Scientist: The site's most distinctive residue is a phenylalanine on a strand of the target, small ribosomal subunit protein bS16 from Lentisphaerota. The binder is a nanobody, numbered sequentially along its chain.

Target sequence: MSVVIRLRRTGKRNAACHRIVVTDSRKPRDGSFLENIGVYDPRHKFEKIDLERVDYWIPRGAQPSETVAAIIKRARAGQSPDATSSAAAEAAKTEA

Starting nanobody: QVQLVESGGGLVQAGASLRLSCAASGSTSSGGEYVMGWYRQAPGKQRELVAAIHIEFGVTNYADSVKGRFTISRDRAKNMVYLQMNSLKPEDTAVYYCNFEYYGDYYDEDSWGQGTQVTVSS

In silico complex, binder last:
Amino acid sequence: MSVVIRLRRTGKRNAACHRIVVTDSRKPRDGSFLENIGVYDPRHKFEKIDLERVDYWIPRGAQPSETVAAIIKRARAGQSPDATSSAAAEAAKTEA
Amino acid sequence: QVQLVESGGGLVQAGASLRLSCAASGSTSSGGEYVMGWYRQAPGKQRELVAAIHIEFGVTNYADSVKGRFTISRDRAKNMVYLQMNSLKPEDTAVYYCNFEYYGDYYDEDSWGQGTQVTVSS
């Protein structure tokens, strides 16, 4: 099973809003997904991703799309700039 | 269909504050994307975005002209959205409209309230 993190278009006529979803790469784009972990809506300038769920799926082989990878990088820079320094990140990983 | 009821508008002097409220009534089942916001329209001008909020994730966006003065917030349990307007200027005079956008797999909705007048005198 190959797991990806990609954008899924929301709505039938007004597709300005996308979900950030974890899904099996073999499933159709408009099919079921495993988890909704965020929103990306450039028209409303909304951008948010659940980094705890990203940290769960990436080690388990999930492959983010190029756009999602950029969103993840921006979210990490904004949430915990000092977490790149050390122990807090290791402590969170050990506890999981 | 969702119905929207705005309240909190009025006449105030420059520098004052107002808080607008918008209640959404009707079925708001889980599933799909919900975006609510405030738009305003001054006489002879086009309706413009003031602020928007994604209901589930709480992420917001503001027009440049109101950044630092206005704050949008929501109460998910009551299906309420608020606009706190501080340091009001005469240029903020307009009819303020609540907007509800829903994006689902079966239908989309783009609903508007009747509007509430905000007038800021110098």

Colleague: That is the target's Phe46, which touches the binder's Val35, Ala52, His54 and Val59. Every structure and binding effect here is a prediction; none is measured. Each variant is compared with the parent, the best design so far.

Scientist: Do Y103V and G104S in CDR3 weaken or strengthen predicted binding?

Colleague: They weaken it. In the parent, both positions only graze the target near Gly11. The variant has no reliable modelled pose, so contacts can't explain the loss.

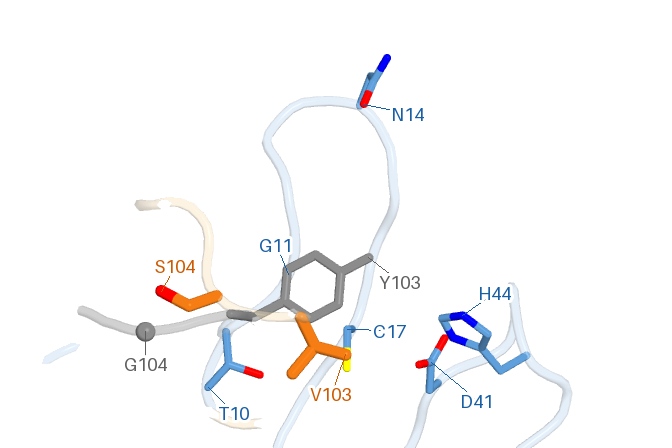
Y103V and G104S near the target's Thr10, Gly11 and Cys17, with old side chains gray, new ones orange and target residues blue. Only one of the repeated predictions is pictured each time, with dashes for its possible hydrogen bonds; a bond that most other predictions lack is treated as absent in the text.

Scientist: With E33M in CDR1 and F57Y in CDR2, would the binder be expected to hold more firmly?

Colleague: No, about as firmly as before. Met33 trades a salt bridge to the target's Arg19 for broader packing. As the pose shifts, Tyr57 leaves the target's Ile37 but hydrogen-bonds to Asn36 and the Gly38 backbone. Gains and losses may cancel.

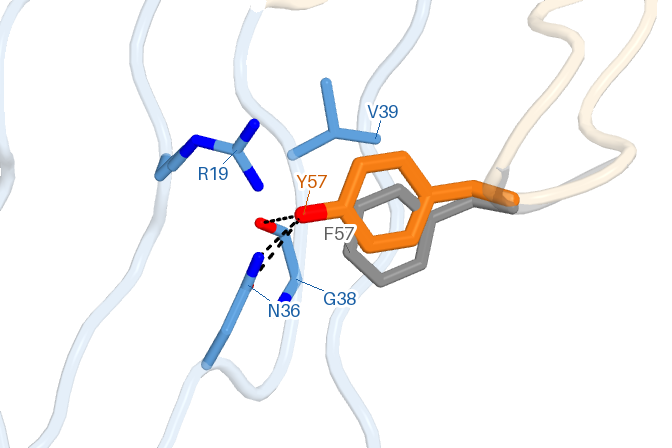
F57Y near the target's Asn36, Gly38 and Val39, with the old binder laid onto the new pose.

Scientist: If E33I and H54F are made, would you predict a stronger or weaker binder?

Colleague: Weaker. The edits remove Glu33's salt bridge and replace the CDR2 histidine lying against the target's Val39 and Phe46. The new pose is too uncertain to show why that costs.

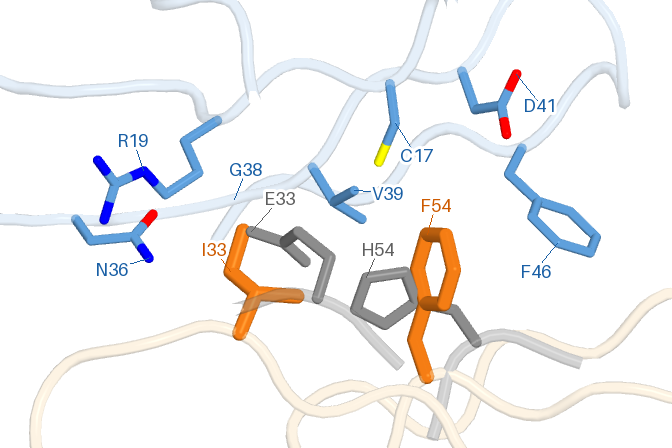
E33I and H54F near the target's Cys17, Arg19, Val39 and Phe46.

Scientist: Do E33S and Y106D weaken or strengthen modelled binding?

Colleague: Neither; it's steady. Ser33 only brushes the target's Thr10, and in CDR3, Asp106 loses tyrosine's faint touch on Lys12 and finds no lasting partner. The salt bridge to Arg19 seems dispensable.

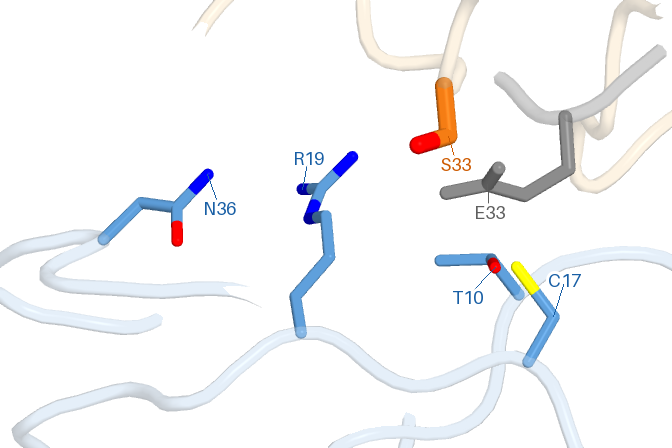
E33S near the target's Thr10, Cys17 and Arg19.

Scientist: Would G32A and N61A give a firmer predicted hold?

Colleague: No, a less firm one. Gly32 in CDR1 skims the target's Arg19, while Asn61 in CDR2 hydrogen-bonds to its His44 backbone. Alanine's side chain can't make that bond, but without a dependable pose the cause stays open.

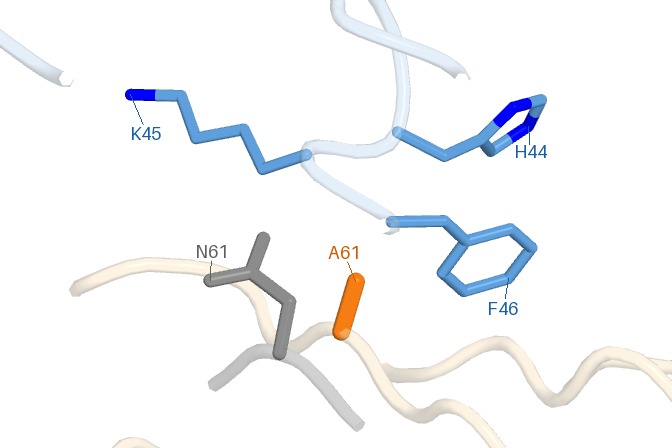
N61A near the target's His44, Lys45 and Phe46.

Scientist: With N61Q and Y103T, would you expect a stronger or weaker binder?

Colleague: Neither; it's comparable. The longer Gln61 keeps contact with the target's Lys45 but loses the His44 bond. In a shifted pose, Thr103 meets the target's Cys17 and its backbone bonds to Thr10, perhaps compensating.

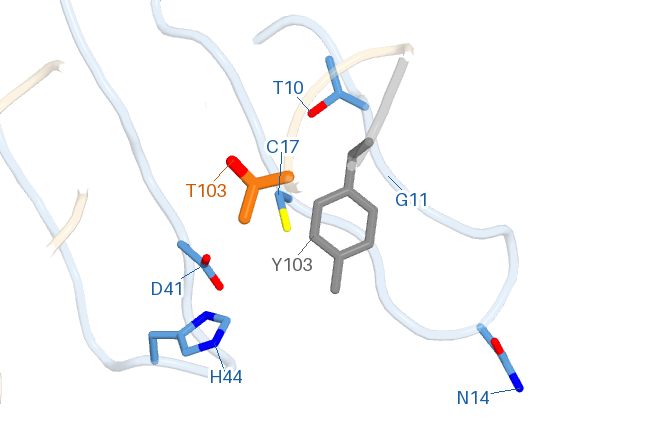
Y103T near the target's Thr10, Gly11 and Cys17.

Scientist: Do F57W and D108M weaken or strengthen predicted binding?

Colleague: They strengthen it greatly, and this variant becomes the parent. Trp57 keeps phenylalanine's contacts with the target's Ile37, Gly38, Val39 and Lys48, adding Asn36 and Asp50. In CDR3, Met108 gives up hydrogen bonds to the target's Lys12 and Arg13 backbone and rests against Ala15. The pose shifts, and the binder's Tyr106 bonds to the target's Asp30. The larger ring plausibly covers the strands better, though neither edit can claim the credit alone.

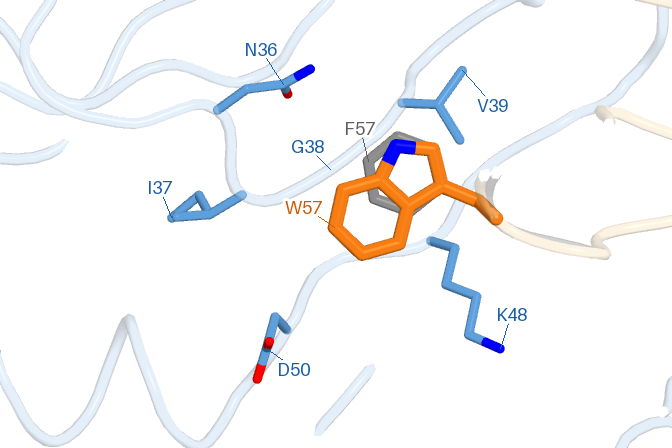
F57W near the target's Asn36 to Val39, Lys48 and Asp50, with the old binder laid onto the new pose.

Scientist: Would E33W and Y106H be expected to tighten that hold?

Colleague: No, they loosen it. Trp33 reaches the target's His18 and Val39 but forfeits the salt bridge, and His106 loses the Asp30 bond. The binder's Tyr103 also slips off the target's Gly11, Ala15 and His44, so the added bulk may displace CDR3.

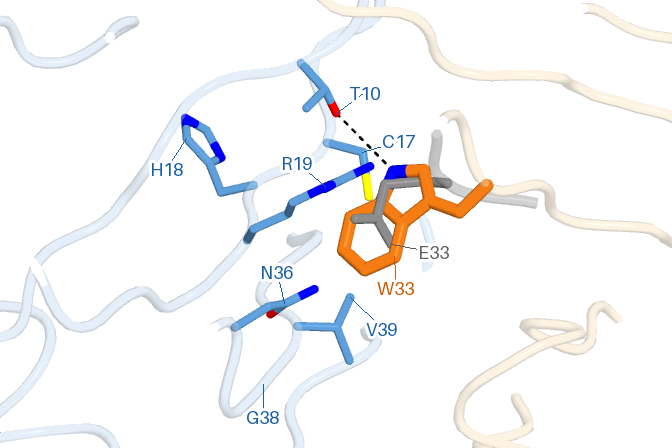
E33W near the target's Cys17, His18, Arg19 and Val39.

Scientist: If H54V and Y106I are made, is the predicted binder stronger or weaker?

Colleague: Weaker. Val54 still meets the target's Val39 and Phe46, but Ile106 has no polar group to offer Asp30. The pose moves and CDR1 loses contacts with the target's Thr10, Cys17 and Arg19, which may contribute.

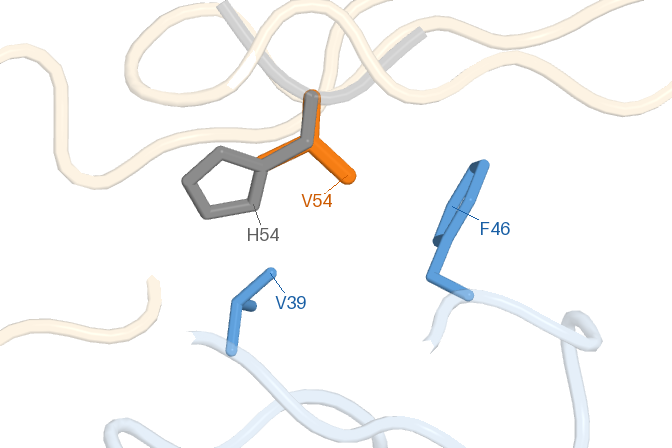
H54V beside the target's Val39 and Phe46.

Scientist: Do I53M and Y106D weaken or strengthen computed binding?

Colleague: They strengthen it, and both carry forward. Met53 in CDR2, like isoleucine, hardly reaches the target's Phe46. Asp106 swaps the Asp30 bond for a salt bridge to the target's Arg9 and a backbone bond with Gly11, although the binder's Asp105 loses its bridge to Arg8. Asp106 found no partner earlier, so its value probably depends on the shifted pose.

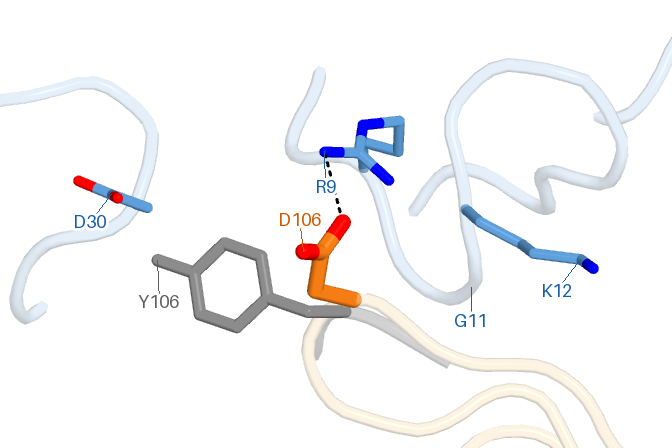
Y106D near the target's Arg9, Gly11 and Asp30.

Scientist: With E33W and W57Y, would the modelled binder hold more firmly?

Colleague: No, far less firmly. Trp33 again loses the salt bridge, and again the binder's Tyr103 leaves the target's Gly11 and Ala15. Tyr57 bonds to the target's Asn36 and Gly38 but loses Ile37 and the backbone bond to Lys48. Those new polar contacts seem a poor substitute for tryptophan's coverage.

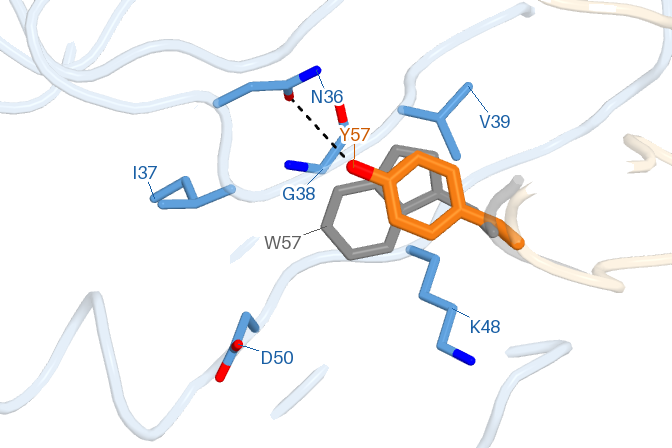
W57Y near the target's Asn36, Ile37, Gly38 and Lys48.

Scientist: Would you predict a stronger or weaker binder from A52Y and N61D in CDR2?

Colleague: Much weaker. Tyr52 keeps alanine's contact with the target's Phe46 and bonds to the His44 backbone, while Asp61 loses its hold on His44. The binder's Asp106 also loses its Gly11 bond. A large ring may crowd this spot, and aspartate lacks asparagine's hydrogen-bond donor.

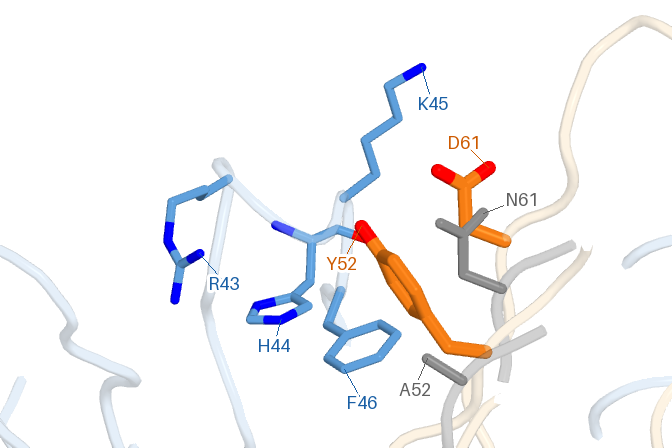
A52Y and N61D near the target's His44, Lys45 and Phe46.

Scientist: Do A52L and W57H weaken or strengthen predicted binding?

Colleague: They weaken it. Leu52 touches the target's His44 as well as Phe46. The smaller His57 bonds to the target's Gly38 backbone but gives up packing against Ile37 and Lys48. Reduced coverage, crowding at 52, or both could be responsible.

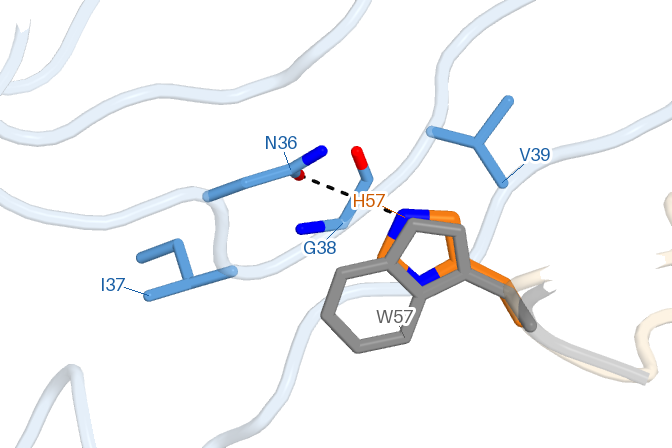
W57H near the target's Ile37, Gly38 and Val39, with the old binder laid onto the new pose.

Scientist: Would V59N in CDR2 and E101Q in CDR3 give a firmer modelled hold?

Colleague: No, a looser one. Gln101 keeps glutamate's hydrogen bond to the target's His44, without the charge. Asn59 still meets the target's Phe46 and adds Lys48, but the binder's Ala52 loses Phe46. A polar amide may suit that ring less well than valine.

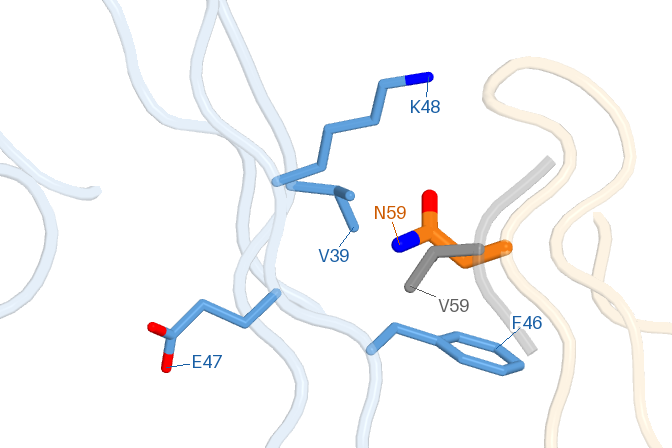
V59N near the target's Phe46 and Lys48.

Scientist: With T60I and D106I, do you expect a stronger or weaker binder?

Colleague: Weaker. Position 60 in CDR2 stays marginal to the interface. Ile106 loses the salt bridge to the target's Arg9 and the Gly11 bond. The binder's Asp105 regains Arg8, apparently without making up the difference.

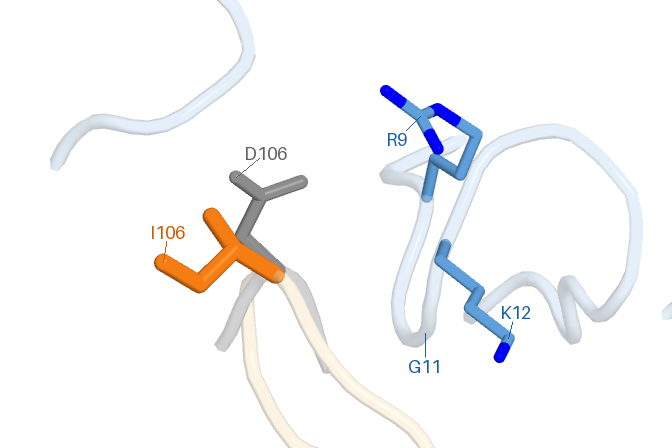
D106I near the target's Arg9, Gly11 and Lys12.

Scientist: Do E33S and Y34E in CDR1 weaken or strengthen predicted binding?

Colleague: They strengthen it, giving a new parent. Ser33 drops the salt bridge but hydrogen-bonds to the target's Thr10 and stays against Cys17, while the binder's Gly32 backbone bonds to Arg19. Neither residue at 34 makes a lasting contact. A small side chain may let the loop settle closer, but the earlier Ser33 variant was neutral, so context or Glu34 may matter.

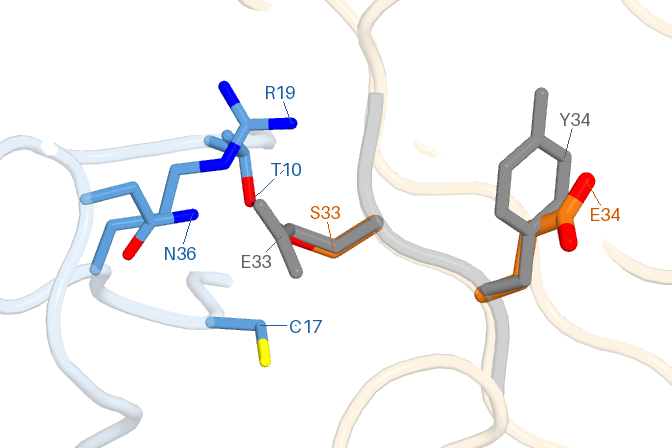
E33S and Y34E near the target's Thr10, Cys17 and Arg19.

Scientist: With W57Y and D106Y, would the binder be expected to hold more firmly?

Colleague: No, far less firmly. Tyr57 bonds to the target's Asn36 but sheds packing against Ile37 and Lys48. Tyr106 loses the target's Arg9 and Gly11 and finds nothing stable instead. Both losses probably count.

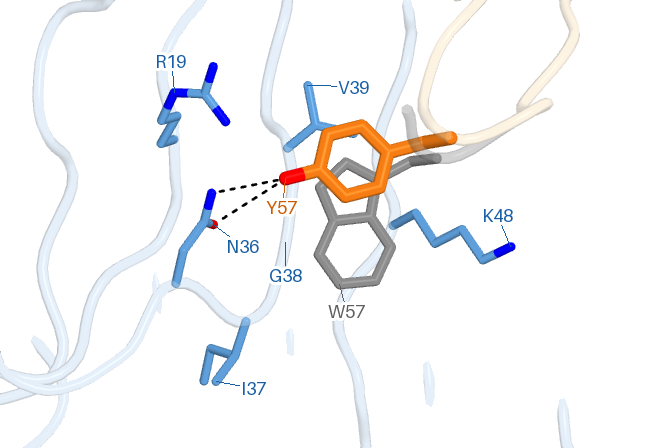
W57Y near the target's Asn36, Ile37, Val39 and Lys48.

Scientist: Which design is best overall?

Colleague: The one carrying E33S, Y34E, I53M, F57W, Y106D and D108M. It has a confidently modelled interface and is predicted to bind far better than the start.

Final sequence: QVQLVESGGGLVQAGASLRLSCAASGSTSSGGSEVMGWYRQAPGKQRELVAAMHIEWGVTNYADSVKGRFTISRDRAKNMVYLQMNSLKPEDTAVYYCNFEYYGDDYMEDSWGQGTQVTVSS

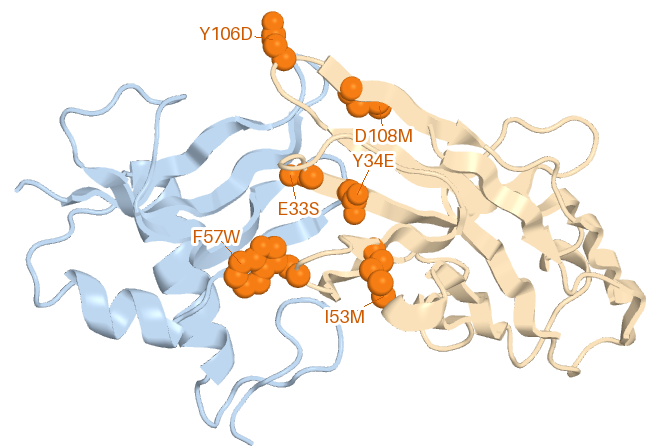
The final complex, with the target pale blue, the binder pale orange and side chains that differ from the start as orange spheres.

Scientist: So what does this target want from a binder?

Colleague: With the caution that edits always came in pairs, the predictions favor tryptophan at binder position 57, spanning the target's Asn36 to Val39 and Lys48. Around the target's Phe46 and His44, they favor keeping the binder's compact Val35, Ala52 and Val59, along with His54 and the hydrogen-bonding Asn61 and Glu101.

In CDR1, they favor a small, polar Ser33 by the target's Thr10, with the Gly31 and Gly32 backbones bonding to Arg19. In CDR3, they favor Tyr103 across the target's Thr10 to Cys17 stretch, Gly104 against Gly11, an acidic Asp106 facing Arg9, and Met108 against Ala15.

They argue against smaller rings at 57, tryptophan at 33, bulk at 52 and uncharged replacements for Asp106.